# Side-chain changes in an antibody Fv modelled against phosphocarrier protein HPr

Target, phosphocarrier protein HPr: MKNIIVHVPFEEGLHARPASEITKLCQKFVSDITFIKDTTQIDPKSILGILTLGAGKGDEIRVEVSGEDEEEAVKAIEEFFKEA

Starting Fv, with heavy (HC) and light (LC) chains each numbered sequentially: VH: QVQLVESGGGVVRPGRSLRLSCAASGFTFSKYEFNWVRQAPGKGLEWVAYISGSGSIKYYRDSVKGRFTISRDDSKNTLYLQMNSLRTEDTAVYYCARQTKLTIDDDGNVSYTVVWGLGTTVTVSS VL: DIVMTQSPLSLSVTPGEPASISCRSSQSLLSSDGKNTLDWYLQKPGHSPQLLIYLASNRYSGVPDRFSGSGSGTEYTLKISRVEAEDVGVYYCMQPSPLSTTFGQGTKLEIK

The predicted pose of the binder on its target:
């Protein structure tokens, strides 16, 4: 299992296009992925889960990844949350 | 033919336990999140519990928290609801339902899918 | 929890006449991407719920075009342009948040 912390860089937060894009990215991996904000945990492979998280710009998200492709998944998720 | 079929309902006395099963077919079970939803006689729909695709994330309505446990066995394509310390207010038809799946393709087209089971009846009475 | 309030709770309609059902949510269901996460279900007598309208205004596959949904934010409406005998049952609005999915109380539609 891998644990990382990311920060939401998007002006619109983790909504709209970023929500759709991160959901599609996470769905590419077989590893189990959890996004955690405060006490809320969601499965980022679900766009409804992402929108429920309610993450805004600058919010801290803890990411837990466990599975056979966990290293690839973590790397991809870190790159996604870097400023474009 | 995507299908969810509940079983394990019955008549029990208060304080007893039941385990409901939901057998899934026609789709890749491990890709989906699930809910249990119940409906008391003559009443509306009431969400009971949620489980994520991995099974690591679970949420419960407050009135069942600590008494009910949602679980999944992906090798059997089966969702479960373990119901302990049953109360008369738990009397209902219980549905398993695949969590609403919203997808947005590269062109921005929205796809929305839902699946509900047929229900299994739980009666808790002395 | 998001409270979903339906009105009316019961209605009786002459076949061929229109029907309208309102749903109010205690919080806005409009996401930042412009989607209203409000679904409408019909539960026919003796059956499990079936999806009619998703994301406030989109008809689900196989749903007749006499059903339409509208609304935004906290106010939503389901309309049936010409009620048919097969439309009897209980209509629910629902918001599908995985953390706490909530339903309206239901609106029972009957034929006069």

All structures and outcomes were computed rather than measured, with each effect judged by comparing how the predicted interfaces scored.

## 1. HC glutamate 33 to asparagine

HC Glu33, in CDR-H1, formed a hydrogen bond with HPr Ser46. Changing it to asparagine gave a predicted loss, and the starting design was kept. The variant could not be placed on HPr with confidence. Asparagine is shorter and uncharged, so it may have failed to reach the serine hydroxyl or made a poorer acceptor.

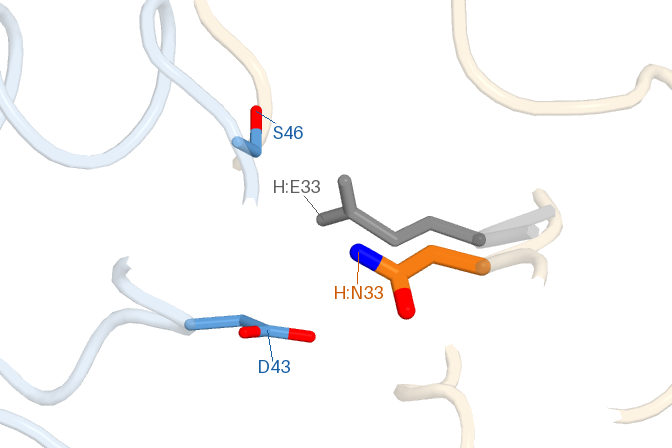
HC glutamate 33 (gray) to asparagine (orange) near HPr Asp43 and Ser46 (blue), with the variant laid onto the earlier design's pose. Each close-up shows one of several predicted models, with close polar atoms joined by dashes; some don't hold up in repeat predictions, and the text doesn't count them.

## 2. LC aspartate 33 to methionine and LC proline 98 to threonine

LC Asp33, in CDR-L1, rested against HPr Ala16, and LC Pro98, in CDR-L3, against HPr Leu48. The variant with methionine and threonine at these positions scored below the starting design and was set aside. Its binding geometry was uncertain. A longer side chain near Ala16 or a less rigid CDR-L3 could have been responsible, but the changes were not tested separately.

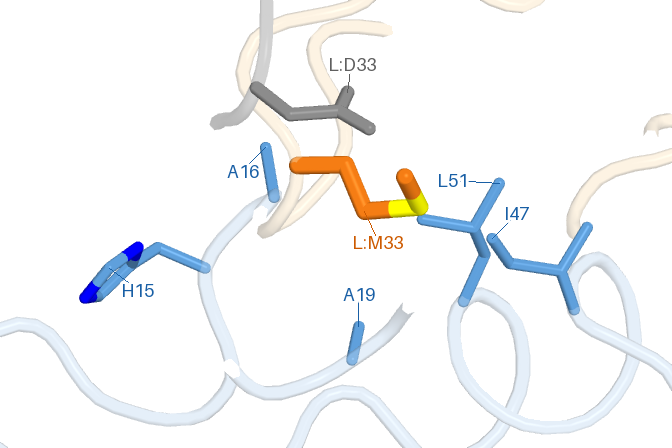
LC aspartate 33 to methionine, with HPr His15, Ala16, Ala19, Ile47 and Leu51.

## 3. HC glutamine 99 to methionine

HC Gln99, at the start of CDR-H3, only grazed HPr Leu48. Methionine here came out behind the starting design in the prediction and was not retained. No reliable pose emerged, so contacts could not explain the loss. Although a nonpolar residue might seem suited to a neighboring leucine, the glutamine amide may have helped support the base of the loop.

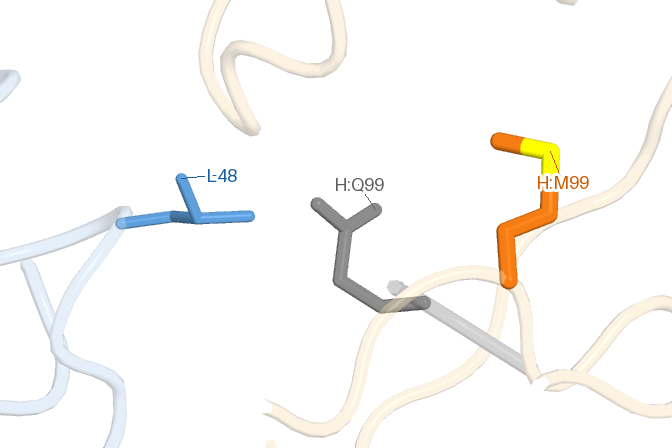
HC glutamine 99 to methionine, beside HPr Leu48.

## 4. HC serine 54 to glycine

HC Ser54, in CDR-H2, lay against HPr Asp32. Its replacement by glycine produced a large predicted gain, and the variant became the best design so far.

HC Gly54 made only marginal contact with HPr Asp32 and Asp43, but nearby HC Ser56 gained hydrogen bonds to HPr Asp32 and Thr34. Glycine takes up little room and allows backbone angles that other residues disfavor. It probably let the loop settle against the target's strands, with the benefit arising through a neighbor.

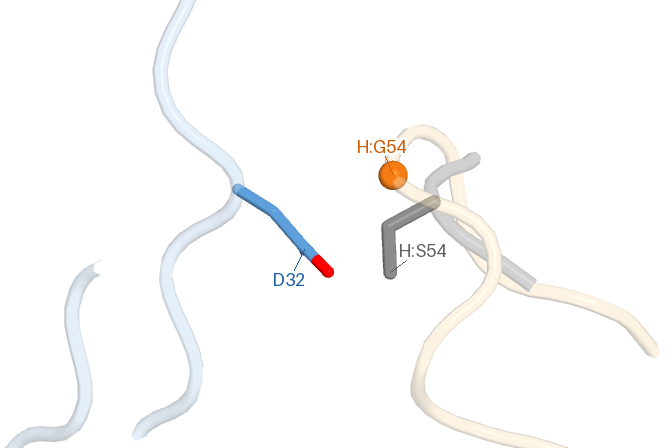
HC serine 54 to glycine, beside HPr Asp32.

## 5. HC threonine 100 to proline

HC Thr100, in CDR-H3, was in contact with HPr Leu48. With proline in its place, the variant scored far above the best design so far, and the change was carried forward with HC Gly54.

The proline itself hardly reached Leu48. Elsewhere, LC Ser32 gained a hydrogen bond to HPr His15 relative to the preceding design, while LC Asp33 lost contact with HPr His15 and Leu51. These shifts did not readily explain so large a gain. Proline restricts the backbone and may have held CDR-H3 in a shape suited to the target.

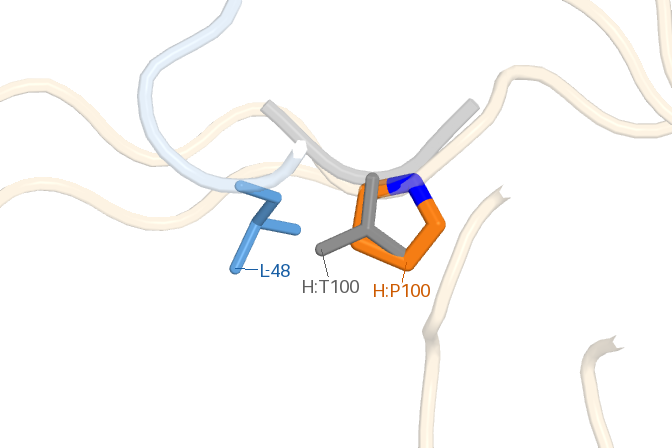
HC threonine 100 to proline, next to HPr Leu48.

## 6. LC lysine 35 to isoleucine

LC Lys35, in CDR-L1, had no consistent contact with HPr. Isoleucine left the prediction essentially unchanged, and lysine was kept.

LC Ile35 brushed HPr Ala16. LC Ser32 lost its hydrogen bond and packing with HPr His15, whereas LC Asp33 came against that histidine and bonded to the Ala16 backbone. The backbone of HC Ile104 also gained a hydrogen bond to HPr Ser20. The contacts gained and lost may have roughly balanced.

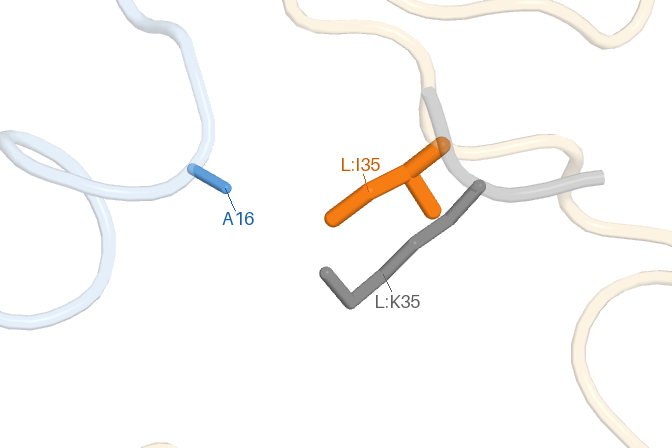
LC lysine 35 to isoleucine, near HPr Ala16.

## 7. HC isoleucine 57 to leucine

HC Ile57, in CDR-H2, lay across HPr Thr34, Gln41, Ile42 and Asp43. The change to leucine was predicted to destabilize the complex and was dropped.

Leucine kept the contacts with Thr34, Gln41 and Ile42 but not Asp43, and LC Ser32 lost its hydrogen bond to HPr His15. Since leucine and isoleucine match in size, shape was the likely cause: branching close to the backbone appeared to fit this strand surface better.

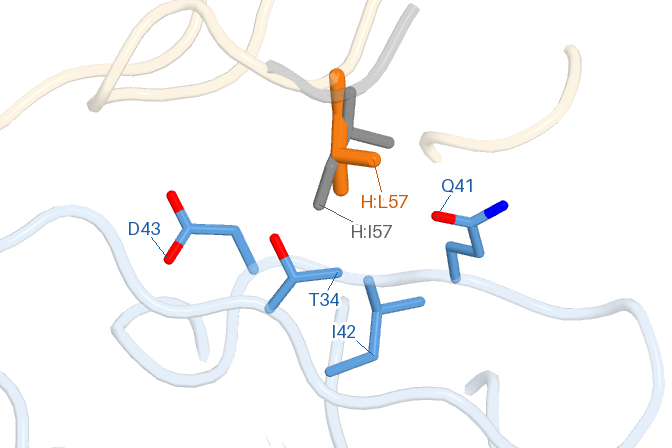
HC isoleucine 57 to leucine, with HPr Thr34, Gln41, Ile42 and Asp43.

## 8. HC leucine 102 to glutamate and HC threonine 103 to isoleucine

In CDR-H3, HC Leu102 nestled against HPr Ile47 and Leu48, while HC Thr103 skimmed Ile47. Changing them to glutamate and isoleucine caused a large predicted loss, and neither change was kept.

HC Glu102 retained only a trace of contact with Ile47, and HC Ile103 had no stable partner. HC Ile104 also left HPr Ile47, LC Pro98 left HPr Thr52, and the salt bridge from HC Asp106 to HPr Lys24 disappeared. A carboxylate is costly to bury against nonpolar side chains and plausibly displaced the loop, though the change at 103 may have contributed.

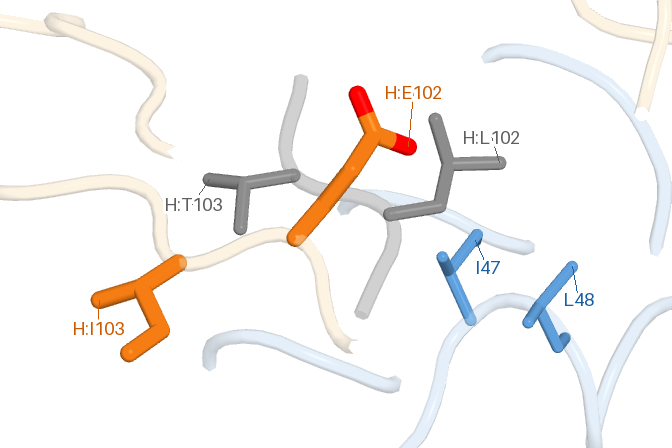
HC leucine 102 to glutamate and threonine 103 to isoleucine, with HPr Ile47 and Leu48.

## 9. HC tyrosine 112 to arginine

HC Tyr112, near the end of CDR-H3, made slight contact with HPr Leu48. The arginine variant was expected to be a much weaker binder than the best design so far, so tyrosine stayed. The prediction did not settle on a dependable pose. The aromatic ring may have braced the loop, or a positive charge may have been poorly tolerated near Leu48.

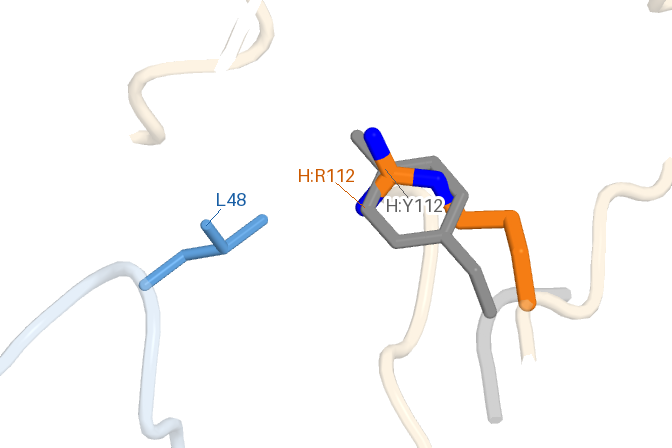
HC tyrosine 112 to arginine near HPr Leu48, with the variant laid onto the earlier design's pose.

## 10. HC isoleucine 57 to tyrosine and HC threonine 103 to tyrosine

Tyrosine replaced both HC Ile57, which covered HPr Thr34 and Gln41 to Asp43, and HC Thr103, which lightly touched HPr Ile47. This variant came out far behind in the prediction and was discarded. Its placement on HPr was too uncertain to assign contacts. A bulky ring at 57 could have crowded the strands, but this variant alone could not distinguish the two changes.

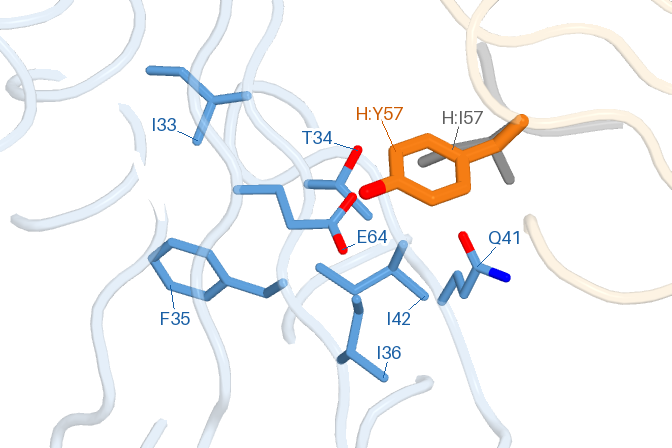
HC isoleucine 57 to tyrosine, laid onto the earlier design's pose, with HPr Ile33 to Ile36, Gln41, Ile42 and Glu64.

## 11. HC glycine 53 to threonine and HC lysine 101 to tyrosine

HC Gly53, in CDR-H2, bonded through its backbone to HPr Asp43, and HC Lys101, in CDR-H3, just reached HPr Gln27. Threonine and tyrosine at these positions were together predicted to stabilize the complex. Both joined HC Gly54 and Pro100 in the best design so far.

HC Thr53 preserved the backbone hydrogen bond and added a side-chain bond and packing with Asp43. HC Tyr101 formed a hydrogen bond with Gln27. HC Ile104 gained contact with HPr Ala16 and a backbone bond to HPr Ser20, while LC Asp33 replaced LC Ser32 against HPr His15. Each new hydroxyl appeared to find a polar partner, so either change or both could have produced the gain.

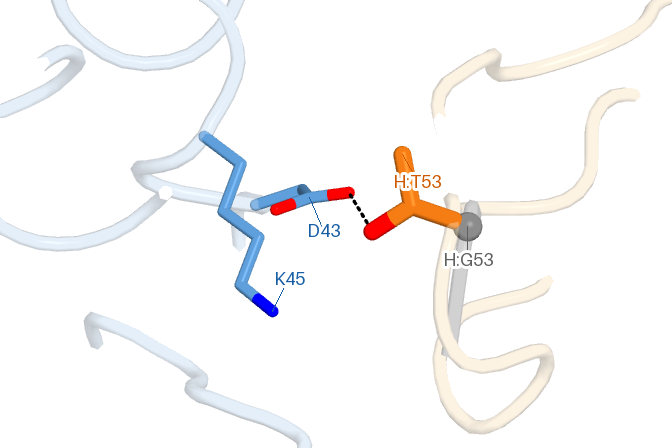
HC glycine 53 to threonine, with HPr Asp43 and Lys45.

## 12. HC aspartate 105 to tyrosine

HC Asp105, in CDR-H3, made no lasting contact with the target. The tyrosine variant scored about level with the best design so far and was not adopted.

Tyrosine likewise found no steady partner. HC Ser56 gained a hydrogen bond to HPr Thr34 and LC Asp33 met HPr Leu51, while HC Ile104 left HPr Ala16 and LC Pro98 left HPr Thr52. Position 105 probably faced solvent, where size and charge mattered little.

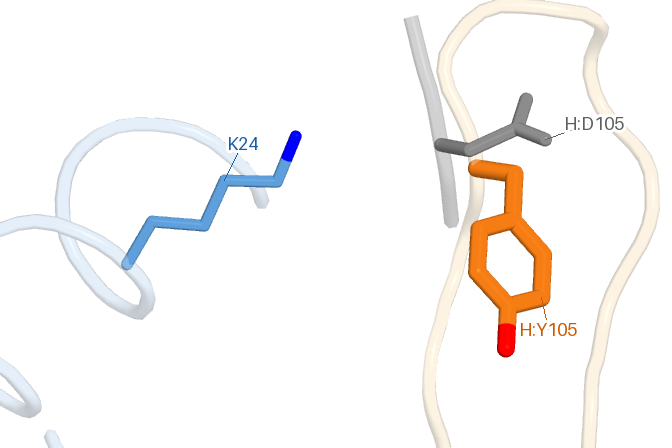
HC aspartate 105 to tyrosine, shown with HPr Lys24.

## 13. HC leucine 102 to methionine

HC Leu102, which sat against HPr Ile47 and Leu48, was changed to methionine. There was no clear predicted gain or loss, and leucine was retained. HC Met102 contacted Leu48 but no longer Ile47. Taken with the glutamate in variant 8, this suggested that nonpolar character mattered more here than exact shape.

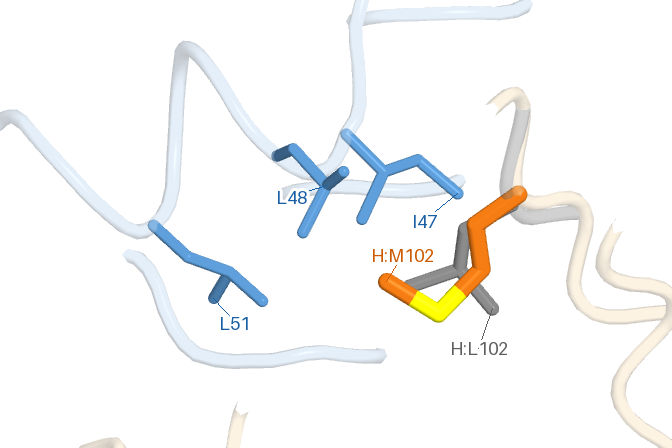
HC leucine 102 to methionine, with HPr Ile47, Leu48 and Leu51.

## 14. HC isoleucine 57 to lysine and HC isoleucine 104 to tryptophan

HC Ile57 covered the HPr surface formed by Thr34 and Gln41 to Asp43. HC Ile104 touched HPr Ala16 and Ile47 and bonded through its backbone to Ser20. With lysine at 57 and tryptophan at 104, the variant scored far below the best design so far and was rejected.

HC Lys57 formed hydrogen bonds with HPr Thr34 and the Ile33 backbone and still touched Asp43, but gave up Gln41 and Ile42. HC Trp104 lay against HPr Ala16, Ile47 and Leu51 without the Ser20 bond. New packing appeared between HC Glu33 and HPr Ser46, HC Ser56 and HPr Asp32, and LC Pro98 and HPr Leu48. However, HC Asp106 lost its salt bridge to HPr Lys24, and LC Asp33 detached from HPr Ala16. The added contacts apparently did not compensate for those disrupted, and neither change could be singled out.

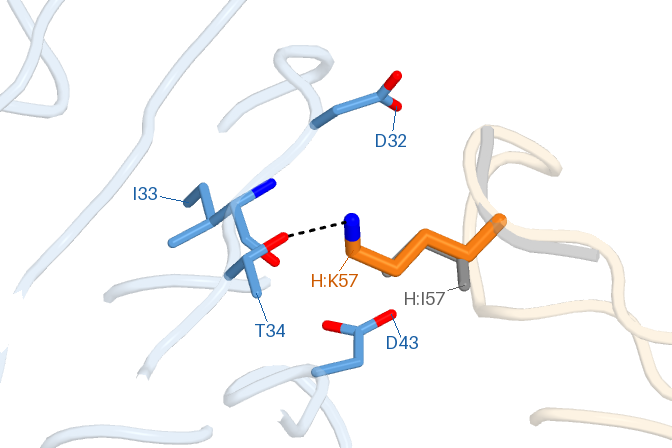
HC isoleucine 57 to lysine near HPr Asp32, Ile33, Thr34 and Asp43, with the earlier binder laid onto the new pose.

## 15. LC serine 32 to arginine

By this stage LC Ser32, in CDR-L1, made only glancing contact with HPr Glu12 and His15. Arginine came out about even in the prediction, and serine was kept. The longer side chain bonded to the backbone of HPr Gly54 and Ala55 and leaned on Ala55. The cost of ordering and partly desolvating a flexible, charged residue may have cancelled the benefit.

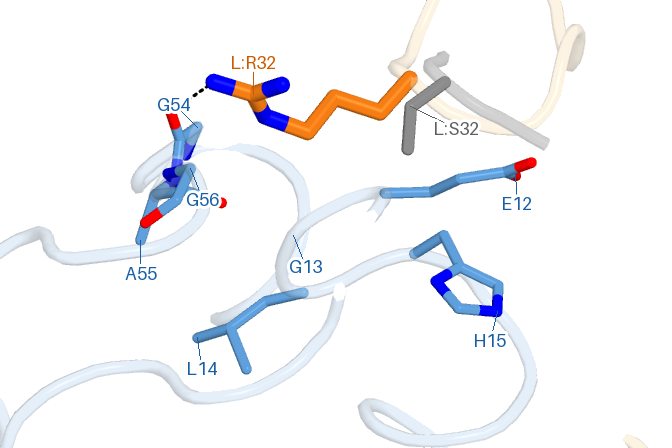
LC serine 32 to arginine, with HPr Glu12 to His15 and Gly54 to Gly56.

## 16. HC isoleucine 57 to glutamate and LC aspartate 33 to valine

HC Ile57 spanned HPr Thr34, Gln41, Ile42 and Asp43, while LC Asp33 touched HPr His15 and Ala16 and bonded to the Ala16 backbone. Changing them to glutamate and valine was predicted to destabilize the complex greatly, so neither change was carried forward.

HC Glu57 contacted only Thr34, by packing and a hydrogen bond. LC Val33 touched HPr His15 and Leu51 but not Ala16. HC Ser56 lost its bond to HPr Asp32, and LC Leu99 left HPr Thr40. Repulsion of the glutamate by HPr Asp32 and Asp43 was a plausible cause, as was the inability of the valine side chain to form hydrogen bonds.

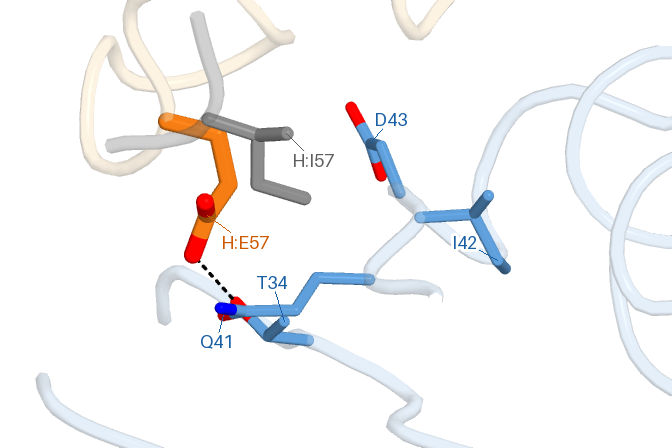
HC isoleucine 57 to glutamate, with HPr Thr34, Gln41, Ile42 and Asp43.

## 17. HC threonine 103 to tyrosine

HC Thr103, at the fringe of HPr Ile47, was changed to tyrosine alone. The variant was expected to bind about as well as the best design so far and did not replace it.

HC Tyr103 rested on HPr Lys24, and HC Ile104 gained a backbone hydrogen bond to that lysine while losing HPr Ala16, apparently an even exchange. This tolerance pointed to HC Tyr57 as the likelier cause of the loss in variant 10, although the two backgrounds differed.

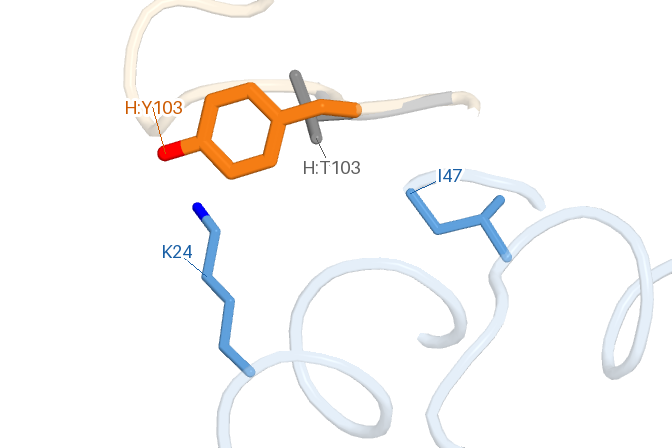
HC threonine 103 to tyrosine, with HPr Lys24 and Ile47.

## Final design and what the predictions favored

Variant 11 was the best overall and scored far above the starting design, with a confidently predicted interface. It combined HC glycine 53 to threonine, serine 54 to glycine, threonine 100 to proline and lysine 101 to tyrosine with an unchanged LC.

Final Fv: VH: QVQLVESGGGVVRPGRSLRLSCAASGFTFSKYEFNWVRQAPGKGLEWVAYISTGGSIKYYRDSVKGRFTISRDDSKNTLYLQMNSLRTEDTAVYYCARQPYLTIDDDGNVSYTVVWGLGTTVTVSS VL: DIVMTQSPLSLSVTPGEPASISCRSSQSLLSSDGKNTLDWYLQKPGHSPQLLIYLASNRYSGVPDRFSGSGSGTEYTLKISRVEAEDVGVYYCMQPSPLSTTFGQGTKLEIK

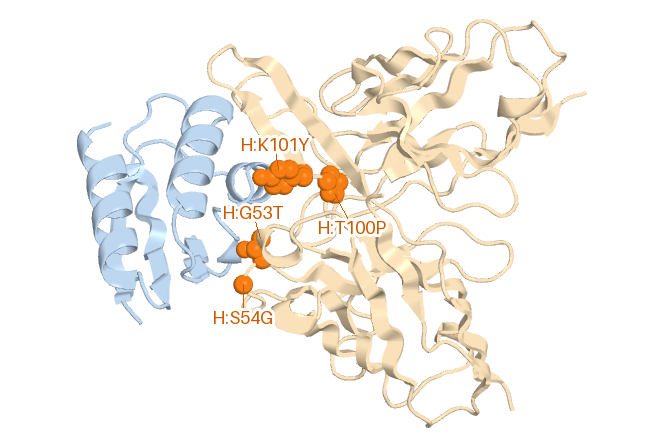
The final complex, with HPr in pale blue, the Fv in pale orange and side chains that differ from the start as orange spheres.

Along the HPr strands and adjoining loop, the predictions favored a closely fitted CDR-H2: glycine at HC 54, isoleucine at HC 57, and hydroxyl-bearing residues at HC 53, 56 and 59, bonding to HPr Asp43, Asp32 and the Gln41 backbone, respectively. Glutamate was preferred to asparagine at HC 33, opposite HPr Ser46.

Around HPr Ile47, Leu48 and Thr52, they favored a nonpolar cover from HC Leu102 (or methionine), HC Ile104 and LC Pro96, Pro98 and Leu99, with HC Pro100 probably shaping CDR-H3. Polar contacts bordered this patch, linking HC Tyr101 to HPr Gln27, HC Asp106 to HPr Lys24 and LC Asp33 to the HPr Ala16 backbone.

The predictions argued against replacing HC Ile57, even with leucine, and against methionine at HC 99 or arginine at HC 112, although the original residues at those two positions scarcely touched the target. Charge at HC 102 and nonpolar residues at LC 33 also appeared unfavorable, but were tested only alongside other changes. The side chains tried singly at LC 32, LC 35, HC 103 and HC 105 offered no predicted advantage, even when they made new contacts.